User: The target is the crossover junction endodeoxyribonuclease RuvC from Xylella fastidiosa: MTRILGIDPGSQRTGVGVIDVDEYGCSRHVYHAPLVLLGQSSFAGRLKQLLLGLSAVIEEYSPKEVAIEKVFMSKNADSALKLGQARGVAISAVVLRDLPVHEYAARQIKLAVVGRGGADKQQIQHMVGVMLNLQGRLQSDAADALAVAITHAHVSATAQRLGVSTKQAWSRK

The starting design is a 65-residue minibinder: DEIAFMLARRAHGLRQSIRALRRAIAEEGDGERRALLKRMLRDTKETYAENQRETREHAARKARQ

The predicted pose of the binder on its target:
Amino acid sequence: MTRILGIDPGSQRTGVGVIDVDEYGCSRHVYHAPLVLLGQSSFAGRLKQLLLGLSAVIEEYSPKEVAIEKVFMSKNADSALKLGQARGVAISAVVLRDLPVHEYAARQIKLAVVGRGGADKQQIQHMVGVMLNLQGRLQSDAADALAVAITHAHVSATAQRLGVSTKQAWSRK
Amino acid sequence: DEIAFMLARRAHGLRQSIRALRRAIAEEGDGERRALLKRMLRDTKETYAENQRETREHAARKARQ
């Protein structure tokens, strides 16, 4: 069993999802939530709340590996900067604990969960629910974080089967 | 070979989705929800078949080199 933490970074809400993957590549749900950063009067306060909230999840669930969604494009420069800063805080919480980090683009996540790079958000959320045997409506940020974790589970299982290593976020020769 | 790895990863994910959909269908008692799951399973199987055709085509192309 390998425990994976998936992170969907956001400056107002950050999704977290925790799954366990067995030796056959089957995923089981452990935990999911949106980390709600609203309630702080300053952006610095939101970053602190993100750091503390993510740290608490890591301490409670003790994941062995972490997967995070890549920031690819933003239409608004100010929003892109804030997202990058929130993402940096999330990565810092993880690397401070010496956990391996893996990054996945939105297209990789869609391909892994639905099998199509053009999958819409509802299709991803439906399949996450089916794969993890979850009932009811999933909060969208948490569902996206679970999708990131599932993506890493699929990549890892494939790499193990083929006898190759997975690529970490800061790969070195 | 990055293409071969991507196709293998997609096949793995699709197999996991098919397994999960079959389990969900077997456990679902509501007819409307069950019909939705069956449509998802059919679509997923079609995507898997496409992926396996691409895998064979890639392997054939590589064998000529």
């Amino acid at each position: 069993m390998t425990r994976i933490l998936g992170i969907d970074p956001g400056s107002q809400r950050t999704g977290v999802g925790v799954i366990d993957v067995d030796e056959y590549g089957c995923s089981r749900h452990v935990y999911h939530a949106p980390l709600v950063l609203l309630g702080q009067s300053s952006f610095a306060g939101r970053l602190k709340q993100l750091l503390l909230g993510l740290s608490a999840v890591i301490e409670e669930y003790s994941p062995k590996e972490v997967a995070i969604e890549k920031v690819f494009m933003s239409k608004n420069a100010d929003s892109a900067l804030k997202l990058g800063q929130a993402r940096g805080v999330a990565i810092s919480a993880v690397v401070l604990r010496d956990l391996p980090v893996h990054e996945y683009a939105a297209r990789q996540i869609k391909l892994a969960v639905v099998g199509r790079g053009g999958a819409d958000k509802q299709q991803i959320q439906h399949m996450v629910g089916v794969m993890l045997n979850l009932q009811g409506r999933l909060q969208s940020d948490a569902a996206d974080a679970l999708a990131v974790a599932i993506t890493h589970a699929h990549v890892s299982a494939t790499a193990q089967r083929l006898g190759v290593s997975t690529k970490q976020a800061w790969s070195r020769k | 070979d990055e293409i071969a790895f991507m196709l293998a990863r997609r096949a793995h994910g699709l197999r996991q989705s098919i397994r999960a959909l079959r389990r969900a269908i077997a456990e679902e008692g509501d007819g409307e929800r069950r019909a939705l799951l069956k449509r998802m399973l059919r679509d997923t199987k079609e995507t898997y078949a496409e992926n396996q055709r691409e895998t064979r085509e890639h392997a054939a192309r590589k064998a000529r080199q």

Where do they meet?

Expert: The binder's first helix lies across two largely nonpolar target patches. Binder F5, R9 and H12 meet the stretch from H154 to V164, while binder S17, A20 and L21 cover M127, V130 and M131. From the second helix, M40 touches target H126, and T47 reaches the target's G115–R116 loop. All structures and outcomes here are model predictions, not experimental results.

User: Each variant mutates the best binder so far, the incumbent, and is compared with it. Is the starting binder improved by A24M, L37F and M40L?

Expert: It appears not; predicted binding worsens sharply. Originally, A24 and L37 graze target V130 while M40 rests on target H126. The variant has no reliable placement, so its contacts cannot explain the loss.

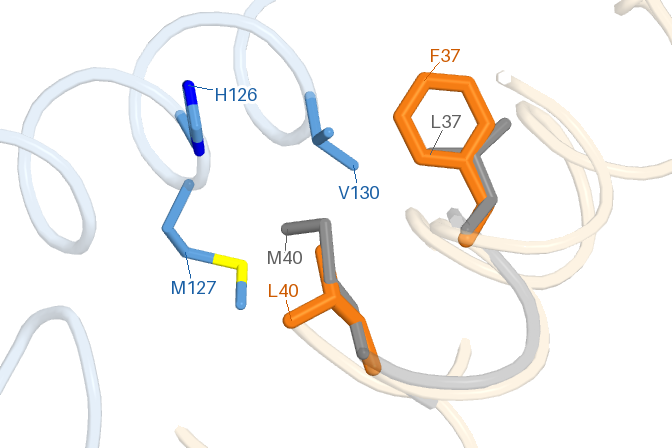
M40L and L37F are overlaid on the earlier pose near H126, M127 and V130, with old side chains gray, new ones orange and target residues blue. Throughout, dashed lines are the polar contacts of just the one model drawn; the text goes by what most predictions agree on, which may be fewer bonds.

User: What's the binding outcome of F5M with A20G?

Expert: A large predicted reduction, with no dependable pose. F5 had nestled among target V155, T158, A159, L162 and V164, and A20 against V130 and M131. Losing the ring may cost packing, and glycine may loosen the helix.

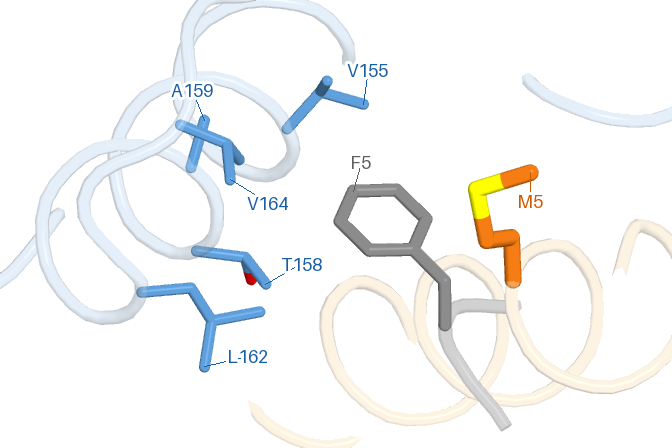
F5M is shown with target V155, T158, A159, L162 and V164.

User: Do A8D, L21R and R23L reduce the binder's affinity?

Expert: Yes, predicted affinity falls steeply, and the pose becomes uncertain. L21 had covered target M127 and V130, a poor setting for a charge. Leucine also cannot replace R23's side-chain hydrogen bond to the target's V130 backbone. Either could contribute, as could aspartate near target L162.

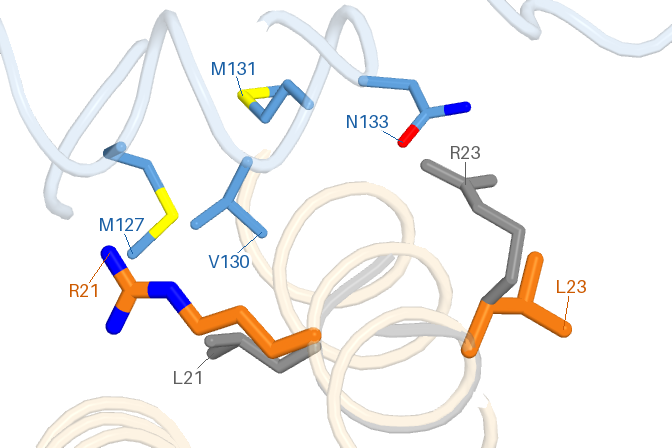
L21R and R23L are overlaid on the earlier pose near target M127, V130 and N133.

User: Classify L21Q with A24Q: enhancing, neutral or detrimental?

Expert: Strongly detrimental in the prediction. No trustworthy pose emerges, but polar amides plausibly suit target M127 and V130 less well than the leucine and alanine they replace.

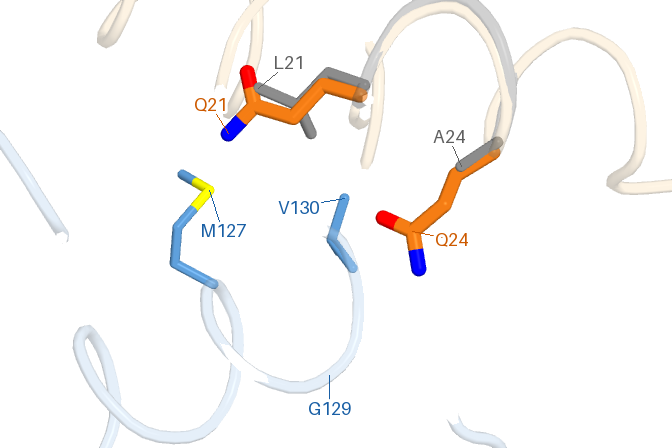
L21Q and A24Q are overlaid on the earlier pose beside target M127, G129 and V130.

User: Do F5Y, A8G and S17Q favour or disfavour binding?

Expert: They heavily disfavour predicted binding, leaving the placement unresolved. Tyrosine adds a hydroxyl at F5's mostly nonpolar patch, glycine can destabilise the helix, and glutamine needs more room than S17 against target M127. Their effects cannot be separated.

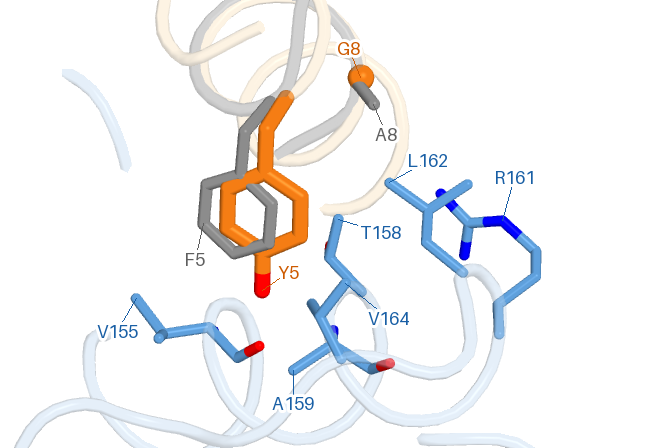
F5Y and A8G are overlaid on the earlier pose near target V155, T158, R161 and L162.

User: Explain what L14F and R23Q do to binding.

Expert: They severely impair modelled binding. L14 had only brushed target V114 and G115, while R23 hydrogen-bonded to the target's V130 backbone. The ring may fit poorly or glutamine may fall short, but there is no credible pose to check.

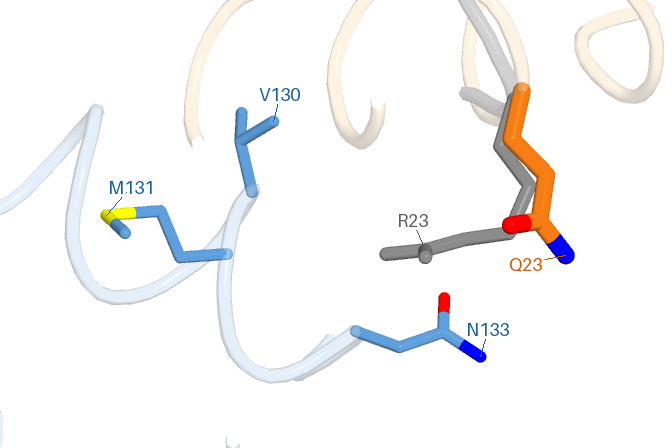
R23Q is overlaid on the earlier pose beside target V130, M131 and N133.

User: Is the binder improved by F5I and R9M?

Expert: It appears so, by a large predicted margin. M9 keeps arginine's contacts with target H154, V155 and T158 and adds A112. I5 gives up most of phenylalanine's packing, just skimming target T158 and L162. That suggests the gain comes from an uncharged, flexible chain at position 9, although neither mutation is tested alone. This variant becomes the incumbent.

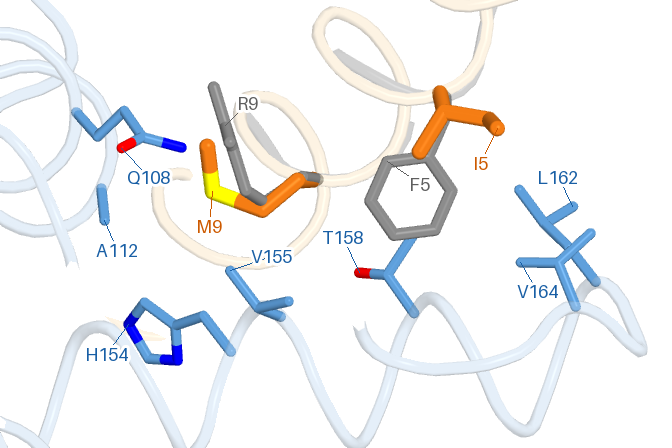
R9M and F5I are shown with target A112, H154, V155, T158 and L162.

User: What's the outcome of H12F with Q16K?

Expert: A reduction in predicted binding. F12 retains histidine's contacts with target H154 and A157 and adds target G25. K16 trades glutamine's packing on target H154 for a hydrogen bond to the backbone of target Y24. The new contacts apparently do not repay what is lost.

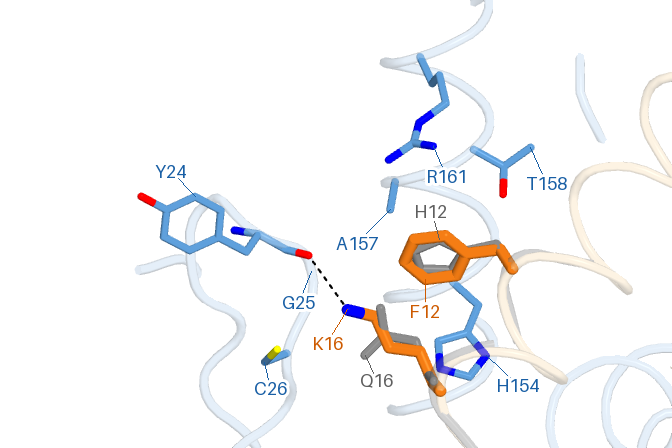
H12F and Q16K are shown with target Y24, G25, H154 and A157.

User: Do M9Y, R10Q and T44A reduce affinity?

Expert: Yes, computed affinity drops greatly. Y9 gains target L111 and a hydrogen bond to the Q108 backbone but loses H154 and T158, so the rigid ring may fit less well than methionine. Q10 preserves arginine's contacts, while A44 loses a faint touch on target M127.

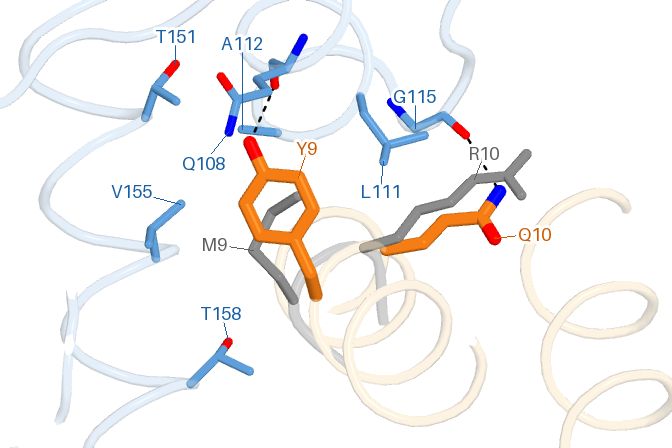
M9Y and R10Q are shown with target Q108, L111, A112, G115 and V155.

User: How would you classify I5F, L37W and E50D together?

Expert: Enhancing, according to the prediction. Restored F5 again spreads over target V155, T158, A159, L162 and V164. W37 lies against target H126 and V130, where leucine hardly reached V130, and binder L36 now meets H126 too. Position 50 makes no stable contact either way, so fuller aromatic packing is the likely explanation. All three mutations pass into the new incumbent.

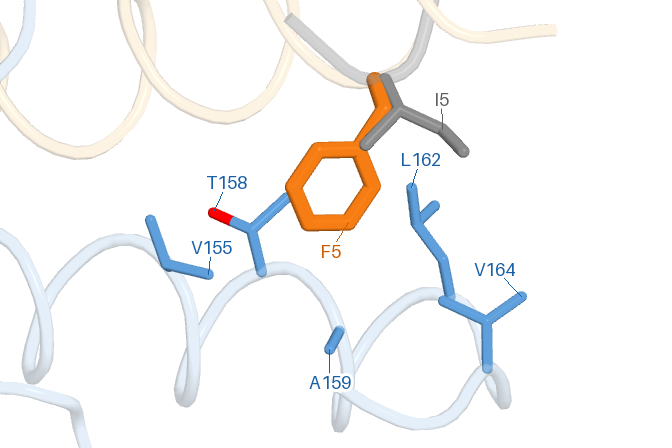
I5F is shown with target V155, T158, A159, L162 and V164.

User: Comment on whether M9S, S17L and T44M favour binding.

Expert: They strongly disfavour it in the model. Of methionine's target partners, S9 keeps only T158. L17 extends beyond target M127 to V113, V114 and M131, and M44 reaches V114 and G115. Either the loss at position 9 outweighs these additions, or perhaps the added bulk is itself unhelpful.

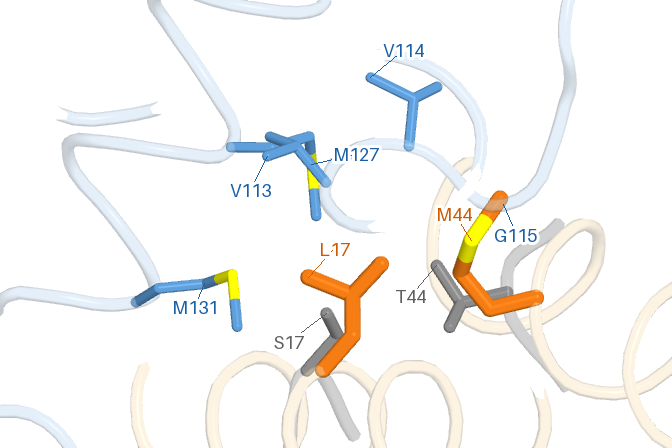
S17L and T44M are shown with target V113, V114, G115, M127 and M131.

User: What do F5L and M9L do to binding?

Expert: They greatly impair predicted binding. L5 leaves phenylalanine's patch for target A169, and L9 exchanges target A112 for W170. Binder S17 gains a hydrogen bond to the target's V113 backbone, but R10 and R23 lose their packing on target L111 and N133, respectively. Shape seems to matter as well as hydrophobicity.

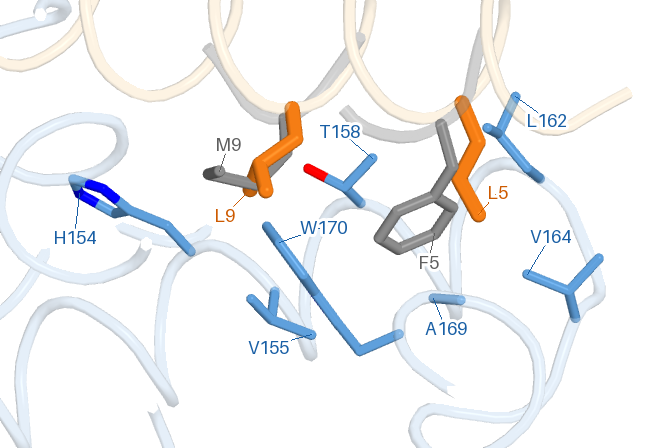
M9L and F5L are shown with target H154, V155, T158, A169 and W170.

User: Is the incumbent improved by R10Q, H12F and S17T?

Expert: It appears not; modelled binding worsens. Each replacement keeps the old contacts, and F12 adds target G25. Elsewhere, binder M9 and L14 gain packing, while Q16, A20 and L36 lose target H154, M131 and H126, respectively. The contacts point to no single cause.

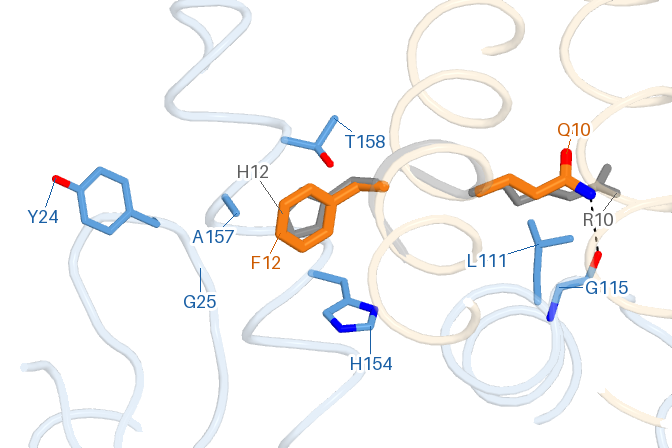
H12F and R10Q are shown with target G25, L111, G115, H154 and A157.

User: What's the binding outcome of G13N, Q16T and T47E?

Expert: A large predicted reduction, without a reliable pose. G13 had sat close to target A112 and H154, where asparagine may not fit. The other mutations may disturb Q16's packing on target C26 and H154, and T47's on target G115.

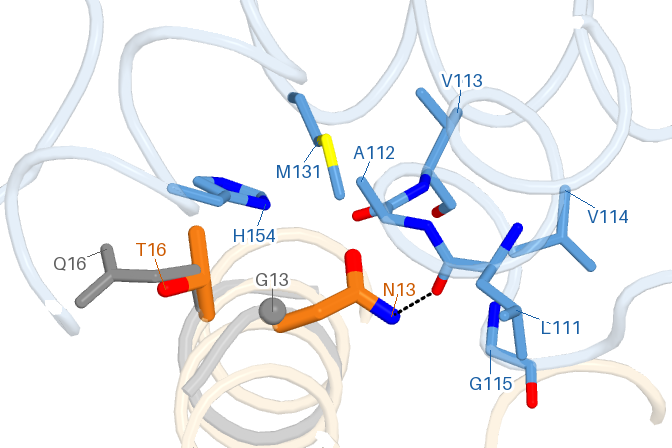
G13N and Q16T are shown with target A112, V113, M131 and H154.

User: Do L14Q and L21A lower affinity?

Expert: Yes, expected affinity is far lower, and the binder cannot be placed with confidence. Alanine probably cannot span target M127 and V130 as L21 does. L14 has little target contact, though it might support the binder's own fold.

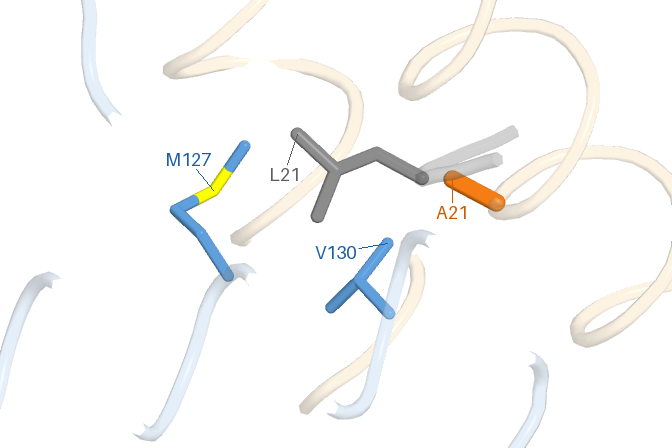
L21A is shown with target M127 and V130.

User: Are R10Q, L21N and L36Y enhancing, neutral or detrimental?

Expert: Highly detrimental to predicted affinity. Q10 keeps target L111 and the hydrogen bond to the G115 backbone, and Y36 keeps H126. N21, however, only skims the patch that leucine covered. Binder R23, M40 and T47 also lose packing, though L14 gains some. The shorter reach and polarity of asparagine are plausible causes.

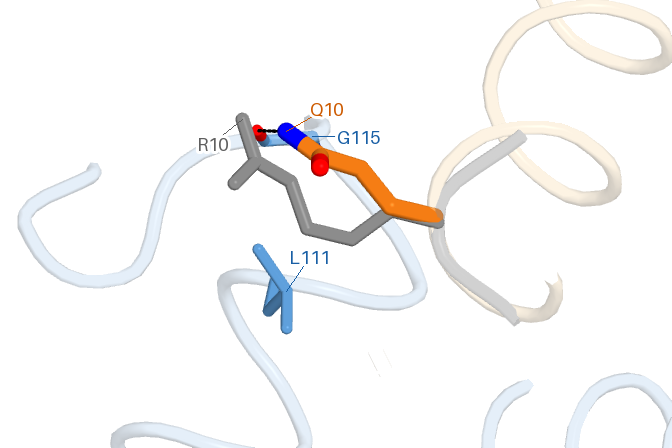
R10Q is shown with target L111 and G115.

User: Do L14F, L36E and D43N favour or disfavour binding?

Expert: They markedly disfavour computed binding. F14 settles against target G115, but E36 loosens from target H126 and N43 loses a slight contact with target R116. Binder L21 and M40 both release target M127, and T47 releases G115. One closer contact may come at the expense of the wider fit.

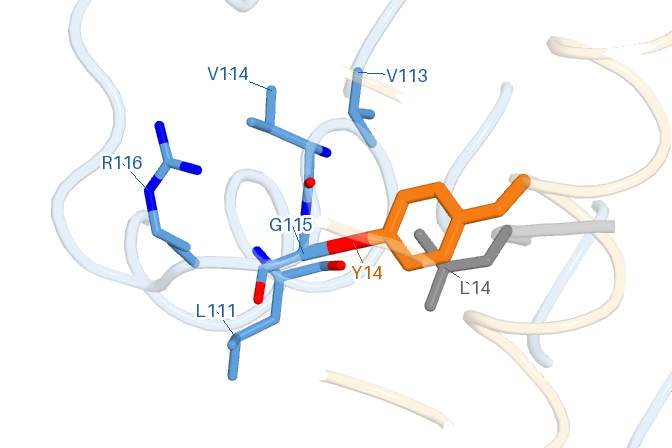
L14Y is shown with target L111, V113, V114, G115 and R116.

User: The mutation L14Y belongs to a separate variant, with A8E and A20L, which comes just before the L14F, L36E and D43N variant. What does it do against the same incumbent?

Expert: It severely impairs predicted binding, and no convincing pose remains. A8 had grazed target T158, R161 and L162, and A20 had fitted against V130 and M131, so larger residues may crowd these sites. Tyrosine at position 14, like the phenylalanine that follows it, adds a ring where leucine only brushes the target.

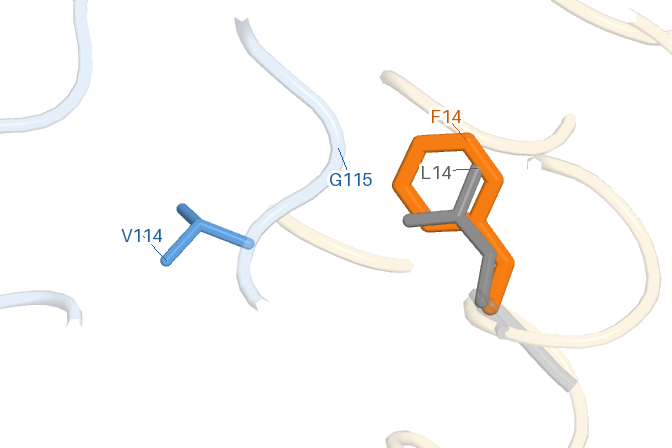
L14F is shown with target V114 and G115.

User: Is the binder improved by F5L, R19E and R23Y?

Expert: It appears not; predicted binding is much worse. L5 only grazes target T158, L162 and V164, and E19 loses a light touch on target C26. Y23 loses both the hydrogen bond to the target's V130 backbone and the packing on N133. New contacts from binder L14 and S17 apparently do not compensate.

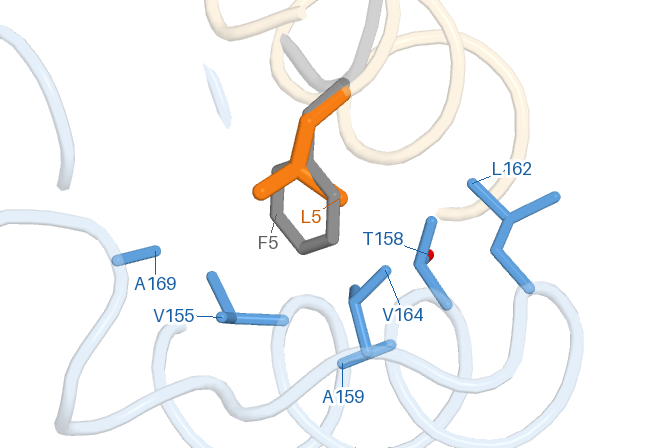
F5L is shown with target V155, T158, L162 and V164.

User: Which design is best overall?

Expert: The incumbent carrying R9M, L37W and E50D, with F5 restored: DEIAFMLAMRAHGLRQSIRALRRAIAEEGDGERRALWKRMLRDTKETYADNQRETREHAARKARQ

Its predicted binding is far better than the starting design's, and its interface is modelled with confidence.

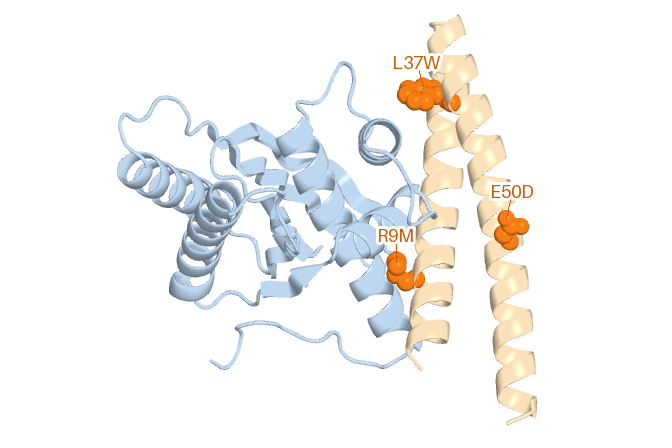
The final complex shows the target in pale blue and the binder in pale orange, with R9M, L37W and E50D as orange spheres.

User: What does this target want from a binder?

Expert: The predictions favour well-fitted nonpolar packing on both patches, although the mutations come in groups, so each position's role is inferred. At one patch, they favour phenylalanine at binder position 5, against target V155, T158, A159, L162 and V164, and flexible methionine at 9, bridging target A112 and the H154 helix. At the other, they favour leucine at 21 over target M127 and V130, a small alanine at 20, and tryptophan at 37 against target H126 and V130, flanked by binder L36 and M40.

Around these, they favour keeping binder R10 and R23, which hydrogen-bond to the target backbone, and H12 and Q16 beside target H154. They argue against polar or shortened side chains at 21, replacing L14, adding glycines to the first helix, and adding bulk at 13, 17 or 20. An extra contact seems to be worth little when the established packing is lost.